# A nanobody interface with a SocA-like Panacea domain protein

The target is the antitoxin SocA-like Panacea domain-containing protein of *Fusobacterium nucleatum*.

Target sequence: MIYNIFKRSVKNMEKILNVAEYIFKEYYRISGEYIDEMKLQKLLYFSQRESLAILNKPMFSENFEGWKYGPVSREVRTYFTPKDGITTNTEDIKSENKYIINNIILEYGSLAS

Starting nanobody binder, numbered sequentially along the chain: DVQLQESGGGLVQAGGSLRLSCAASGSVSIIRVMGWWRQAPGKEREFVARIYSSGDIKLADSVKGRFTISIDSAENTLALQMNRLKPEDTAVYYCFAAGPGSYWGQGTQVTVSS

In silico complex, binder last:
Amino acid sequence: MIYNIFKRSVKNMEKILNVAEYIFKEYYRISGEYIDEMKLQKLLYFSQRESLAILNKPMFSENFEGWKYGPVSREVRTYFTPKDGITTNTEDIKSENKYIINNIILEYGSLAS
Amino acid sequence: DVQLQESGGGLVQAGGSLRLSCAASGSVSIIRVMGWWRQAPGKEREFVARIYSSGDIKLADSVKGRFTISIDSAENTLALQMNRLKPEDTAVYYCFAAGPGSYWGQGTQVTVSS
Repeated sequence: MIYNIFKRSVKNMEKILNVAEYIFKEYYRISGEYIDEMKLQKLLYFSQRESLAILNKPMFSENFEGWKYGPVSREVRTYFTPKDGITTNTEDIKSENKYIINNIILEYGSLAS
Repeated sequence: DVQLQESGGGLVQAGGSLRLSCAASGSVSIIRVMGWWRQAPGKEREFVARIYSSGDIKLADSVKGRFTISIDSAENTLALQMNRLKPEDTAVYYCFAAGPGSYWGQGTQVTVSS
């Protein structure tokens, strides 16, 4: 029973690569600038934190690593290419998660220099 | 919900000027950024300009010095002043807006003849 509940919960969550591709495309659409990997990893981390805070559930199940340089997903690092985004197939994400991510982009995706 | 309506497109000779407008209606208080994208035939949609609610402006390098973006907050109208137009500026120009949601206009055709 516990394993079935866990499997169902993971199946209903987003895949981190789908979220990453959405952030990549939406950041460019909003700002006119291509996001770099460091900013992408930060916005992924903030999106997960916000989902936990507002919806009391994770947006995706994949873990972050590397607290020396901030949170990093190795899977995202593997497939992310500057200016091209996620270089493997991705799928669209749920609208409720888009709203969370859009607010994160507008709040934390500073374009000041 | 937000609706965007572009106007001001048309045919103009190279070197000429055109002013595009985009009227926003509906839940406009949620908008945090507005801008313009364009799409030439057979090409991907490309960034032209945007303005944040803070007043922060970015223009694509290809239009810097020729295009100006502004907002009339009293009328909730975004404008794009296009000067010294070139044939390569020929495209459908789309207004966009974003806040918690994202919104696009239907586009207005700009054709620059040589």

All structures and binding outcomes here are in silico predictions, not measurements.

## CDR2, CDR3 and the target's helices

The first trial concerns R50F and Y52R in the binder's CDR2, and predicted binding worsens sharply. Beforehand, binder R50 hydrogen-bonds to the backbone of target S31, while binder Y52 grazes target I30 and S31. The variant cannot be placed reliably. Phenylalanine cannot donate that hydrogen bond, and arginine brings charge near a hydrophobic residue, so either swap could be responsible.

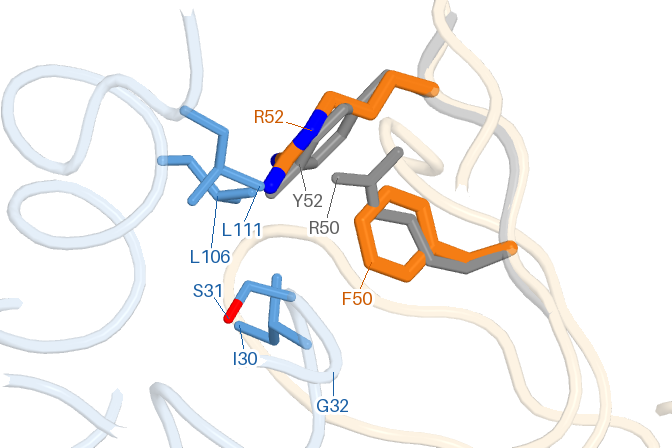
R50F and Y52R, laid onto the earlier pose near target I30 and S31, with old side chains gray, new ones orange and target residues blue. Here and below, any dashes link polar atoms that lie close in one sampled model; only those that persist from model to model count as bonds in the text.

Modeling suggests that, upon F96I, G99Q and S102E in CDR3, the binder loses much of its affinity. In the starting design, binder F96 rests against target I30, binder G99 skims target N102 and L106, and binder S102 hydrogen-bonds to target E26 and R29. No dependable pose emerges afterwards. A glutamate beside target E26 may be repelled, although the three swaps cannot be separated.

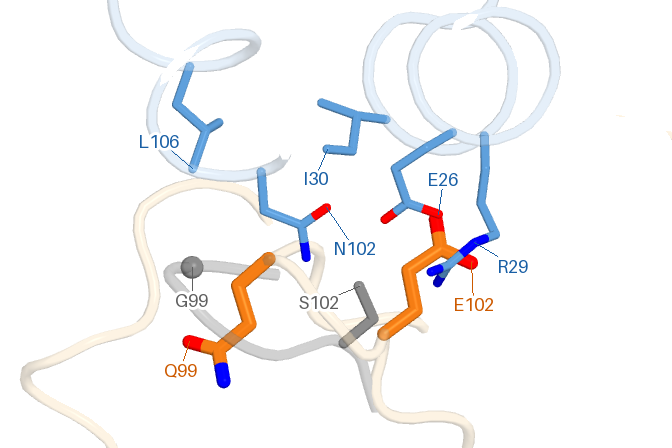
S102E and G99Q, laid onto the earlier pose near target E26, R29, N102 and L106.

Think of G101Y, also in CDR3, as a predicted upgrade to binding. The binder's glycine only brushes target N102, whereas the tyrosine lies against target Y99 on the same helix. The gain probably comes from burying one aromatic side chain against another. This variant becomes the running best.

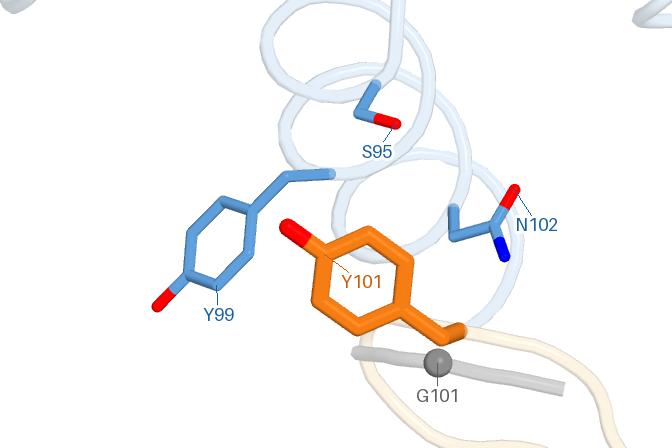
G101Y with target S95, Y99 and N102.

Through S54G in CDR2 and F96D in CDR3, the binder's predicted affinity falls steeply. In the running best, binder S54 hardly reaches target S113, while binder F96 leans on target R29 and I30. The model finds no convincing arrangement for the variant. Burying aspartate beside isoleucine is plausibly costly, even with an arginine nearby, but S54G may contribute too.

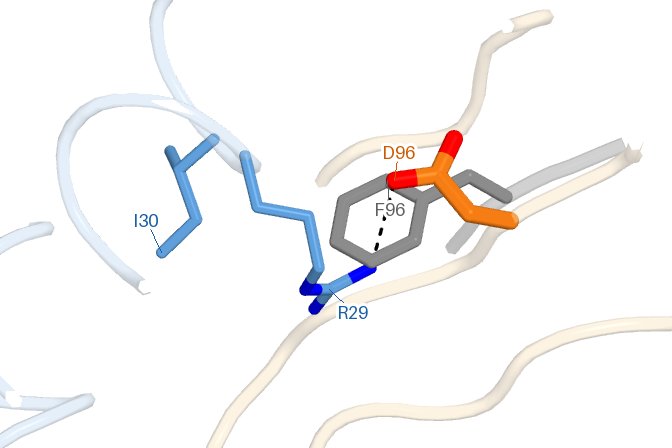
F96D with target R29 and I30.

For G99Y with P100V, the predicted consequence is much weaker binding. Binder G99 sits just within reach of target N102 and L106, and binder P100 meets target Y99 while its backbone hydrogen-bonds to target N102. The variant's position is uncertain. Bulkier side chains may crowd the helix or reshape this turn of CDR3.

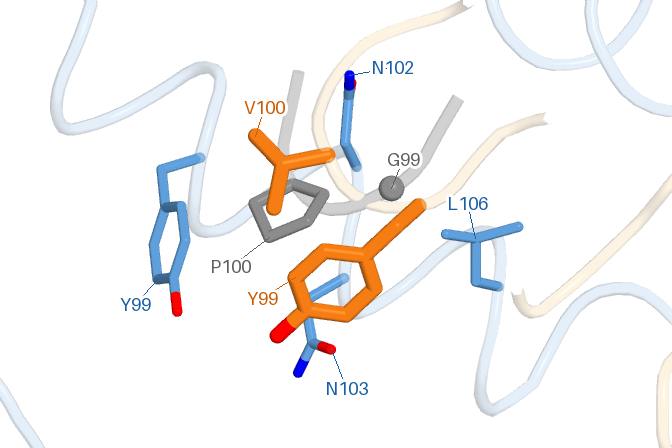
G99Y and P100V with target Y99, N102, N103 and L106.

## CDR1 and CDR3 along the helical face

With R32I, G99Q and Y101N, modeling indicates a large loss of affinity. These swaps replace the CDR1 arginine lying against target L106, the glycine beside target N102 and the ring against target Y99. No reliable complex is predicted. Giving up the helpful tyrosine is one likely cost, though its share is unknown.

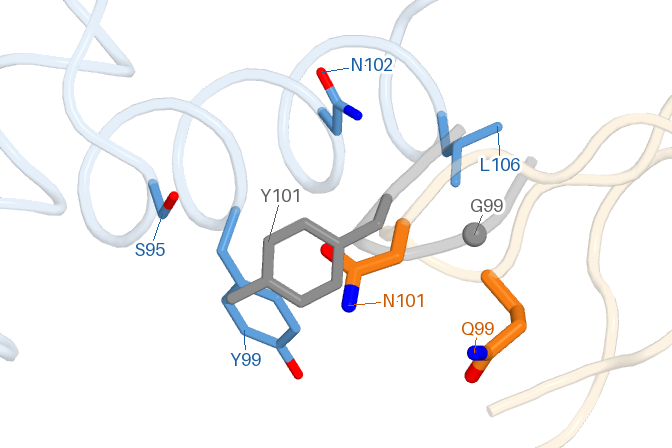
Y101N and G99Q with target S95, Y99, N102 and L106.

F96S with Y101F amounts to a downgrade in predicted binding. Binder F101 still meets target Y99, but S96 only grazes target R29, where phenylalanine covered both R29 and I30. Elsewhere, binder Y52 settles against target I30 and binder S102 gains a hydrogen bond to target R29, without making up the difference. The contacts point toward the missing ring at position 96, although neither swap is tested alone.

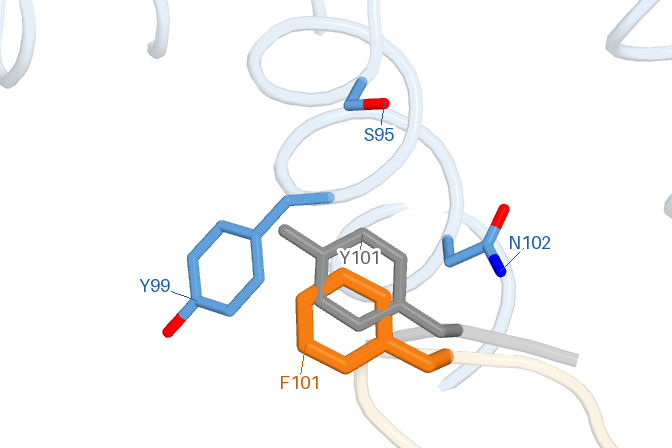
Y101F with target S95, Y99 and N102.

When the binder is modified by Y52N in CDR2, its computed affinity drops markedly. The tyrosine makes only light contact with target I30, S31, G109 and S110, and the asparagine makes none that persists. New contacts appear from binder V33 to target I30, binder R50 to the backbone of target L111, and binder D56 to target A112, but they do not compensate. The ring may fill space or support CDR2 in a way its light contacts understate.

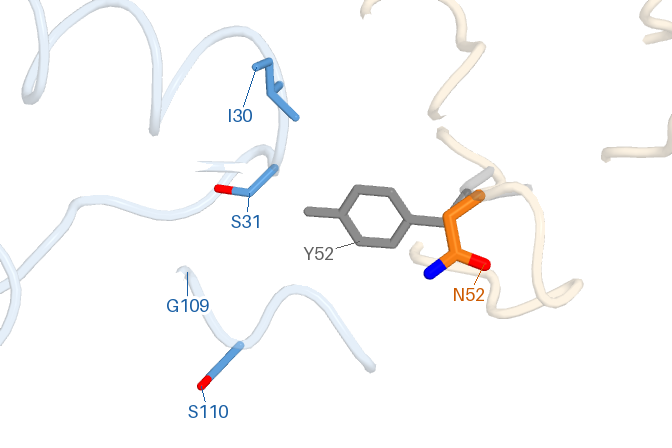
Y52N with target I30, S31, G109 and S110.

The next trial examines R32D in CDR1, and predicted binding is far poorer. Binder R32 lies against target L106, presumably through the hydrocarbon part of its long side chain, and the aspartate variant has no trustworthy pose. Aspartate is both shorter and oppositely charged, so lost reach and altered charge are each possible explanations.

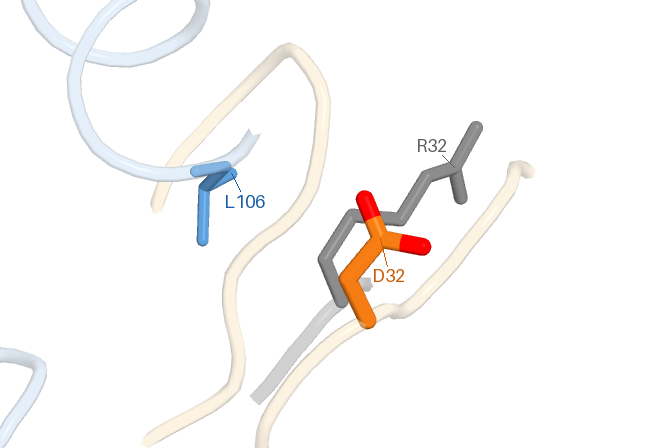
R32D with target L106.

## CDR2 and the target's C-terminal loop

Modeling suggests that the binder gains affinity upon Y52F and D56N. Where the tyrosine only skimmed the surface, binder F52 nestles against target I30, L111, A112 and S113. Binder position 56 shifts its contact from target S113 to A112, and binder V33 now meets target I30. Removing a hydroxyl and a negative charge may let CDR2 sit more snugly in this largely nonpolar patch, though neither swap can be credited alone. Both are carried into the new running best.

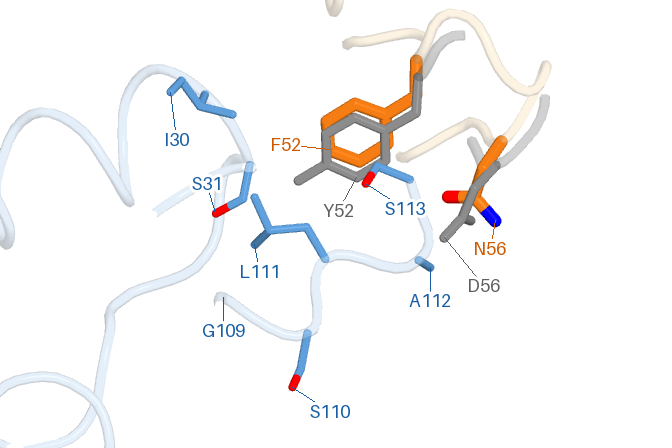
Y52F and D56N with target I30, L111, A112 and S113.

Think of V33I in CDR1 with S54N in CDR2 as a severe downgrade to expected binding. Binder I33 keeps the valine's contact with target I30, but N54 only brushes target A112, whereas serine rested on S113. Binder F52 also loses target I30 and S113, and binder N56 loses target A112. Both replacements are larger, which suggests that added bulk disturbs a close fit.

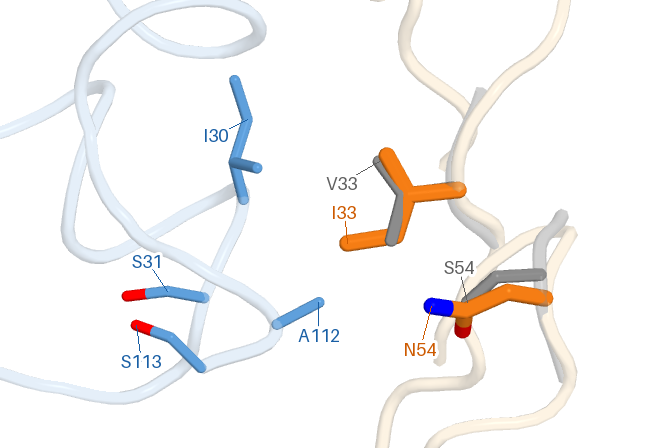
V33I and S54N with target I30, S31, A112 and S113.

## The CDR3 turn and CDR1

Through R32L and P100V, the binder's modeled affinity falls a long way. In the running best, binder R32 contacts target L106, and binder P100 lies against target Y99 and N103. The variant has no well-defined placement. Leucine would seem a natural partner for L106, but it may lack arginine's reach, or the branched valine may distort the turn.

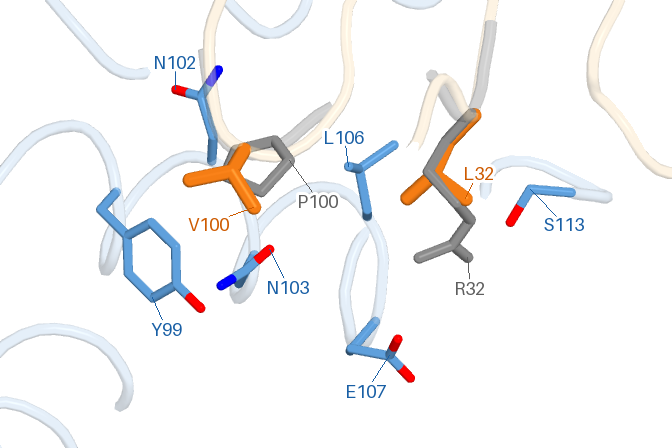
P100V and R32L, laid onto the earlier pose near target Y99, N102, N103 and L106.

In the trial of P100G alone, predicted binding holds about level. The proline's contacts with target Y99 and N103 give way to a backbone hydrogen bond from binder G100 to target N102, while binder G99 loses its own bond to that residue. Gains and losses appear to balance, implying that the proline ring is dispensable. The running best keeps P100.

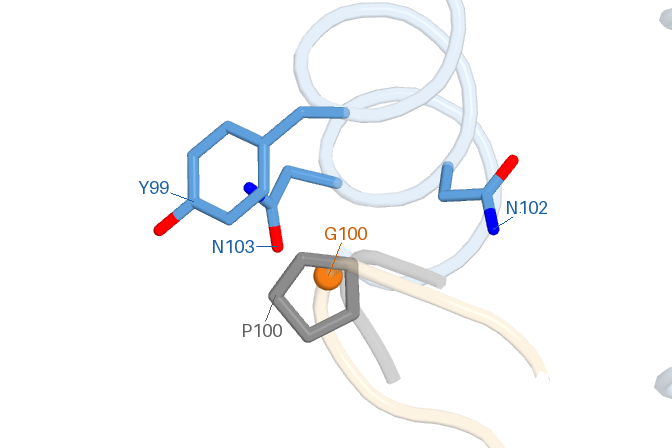
P100G with target Y99, N102 and N103.

Upon K58N, P100W and Y101S, the binder is predicted to lose much of its affinity. Before the swaps, binder K58 in CDR2 lies across target G32 and E33, binder P100 meets target Y99 and N103, and binder Y101 meets target S95 and Y99. The model cannot settle on a pose afterwards. Shortening two contacting side chains and forcing a large ring into the turn could each do harm.

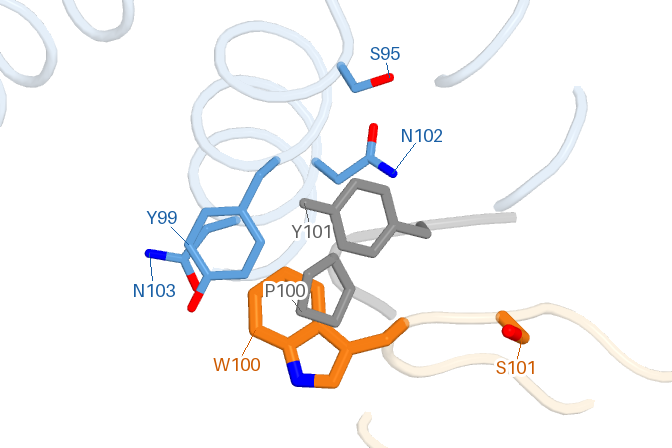
P100W and Y101S with target S95, Y99, N102 and N103.

The combination of S29G, I30S and P100G is an upgrade to computed binding. Binder G100 again trades the proline's contacts for a backbone hydrogen bond to target N102. Binder positions 29 and 30, in CDR1, make no lasting contact before or after. Since P100G alone is neutral, the CDR1 swaps seem to matter, perhaps through loop shape, but the contacts do not explain how. All three enter the running best.

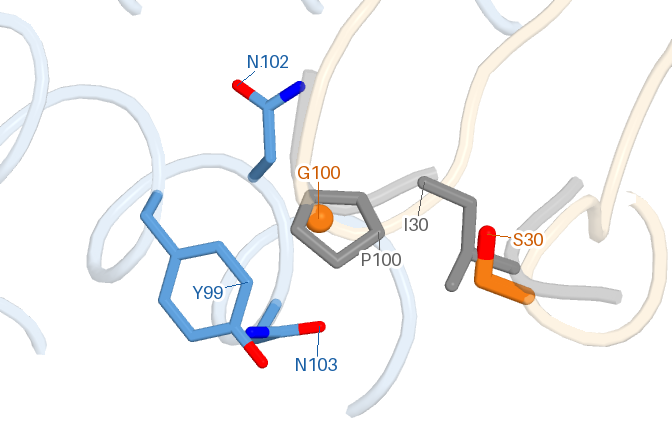
P100G and binder I30S, shown with target Y99, N102 and N103.

## Around target I30 and S31

With V33P, R50Y and Y101F, the binder's predicted affinity plunges. In the running best, binder V33 contacts target I30, binder R50 lies against target S31 and hydrogen-bonds to its backbone, and binder Y101 meets target Y99. No credible pose remains. Because F101 preserves its contact in an earlier trial, suspicion falls more on proline's backbone constraint or the loss of arginine.

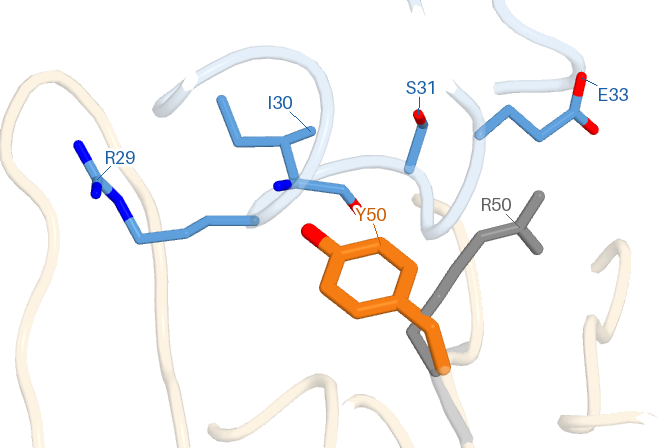
R50Y, laid onto the earlier pose near target R29, I30, S31 and E33.

For F52K in CDR2, the modeled consequence is far weaker binding. The phenylalanine bridges target I30 and L111 to S113, whereas lysine merely grazes target S110. Binder R50 loses its close fit with target S31, binder S54 its hydrogen bond to the backbone of target A112, and binder N56 its contact with A112. A new salt bridge between binder K58 and target E33 does not compensate. As with Y52N, the ring appears to organize its neighbors.

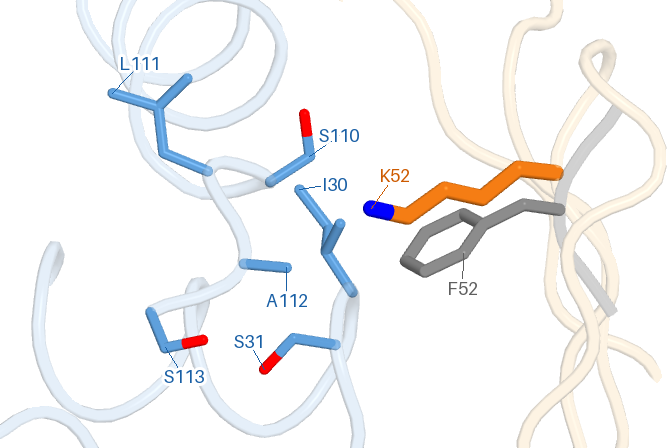
F52K with target I30, S110, L111, A112 and S113.

## What the target favors

The best design overall carries S29G, I30S, Y52F, D56N, P100G and G101Y, and is predicted to bind far better than the start, with a confidently modeled interface.

Final sequence: DVQLQESGGGLVQAGGSLRLSCAASGSVGSIRVMGWWRQAPGKEREFVARIFSSGNIKLADSVKGRFTISIDSAENTLALQMNRLKPEDTAVYYCFAAGGYSYWGQGTQVTVSS

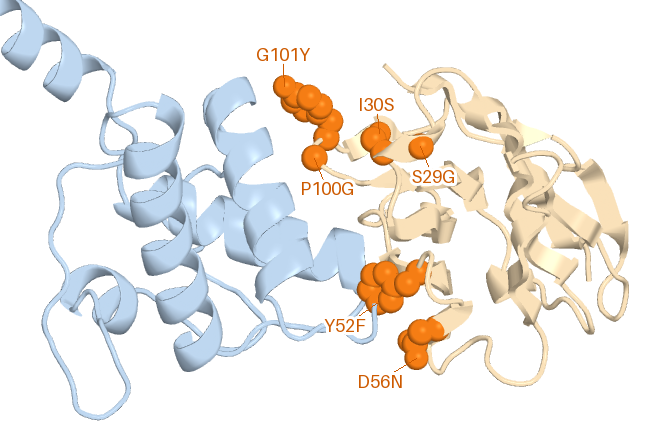
The final complex, with the target pale blue, the binder pale orange and side chains that differ from the start as orange spheres.

The predictions favor a nonpolar enclosure for target I30, formed by binder V33, F52, F96 and A98. Binder framework residues W37, F47 and W104 extend this cover over target Y28, R29 and G32, though none is varied here. Binder position 52 favors an aromatic ring that also reaches the target's C-terminal loop, where small, neutral S54 and N56 accompany it.

Along the helix bearing target Y99, the predictions favor tyrosine at binder position 101 and the long arginine at 32, against target L106. Glycines at binder positions 99 and 100 offer backbone hydrogen bonds to target N102, although proline is also tolerated at 100. Binder R50 bonds to the backbone of target S31, binder S102 bonds to target E26 and N102, and binder K58 covers target G32 and E33.

The clearest swaps to avoid, each predicted to be harmful alone, are asparagine or lysine at binder position 52 and aspartate at 32. Combined swaps also argue, less directly, against removing binder R50 or F96, enlarging positions 33, 54, 99 or 100, and placing an acidic side chain at 102.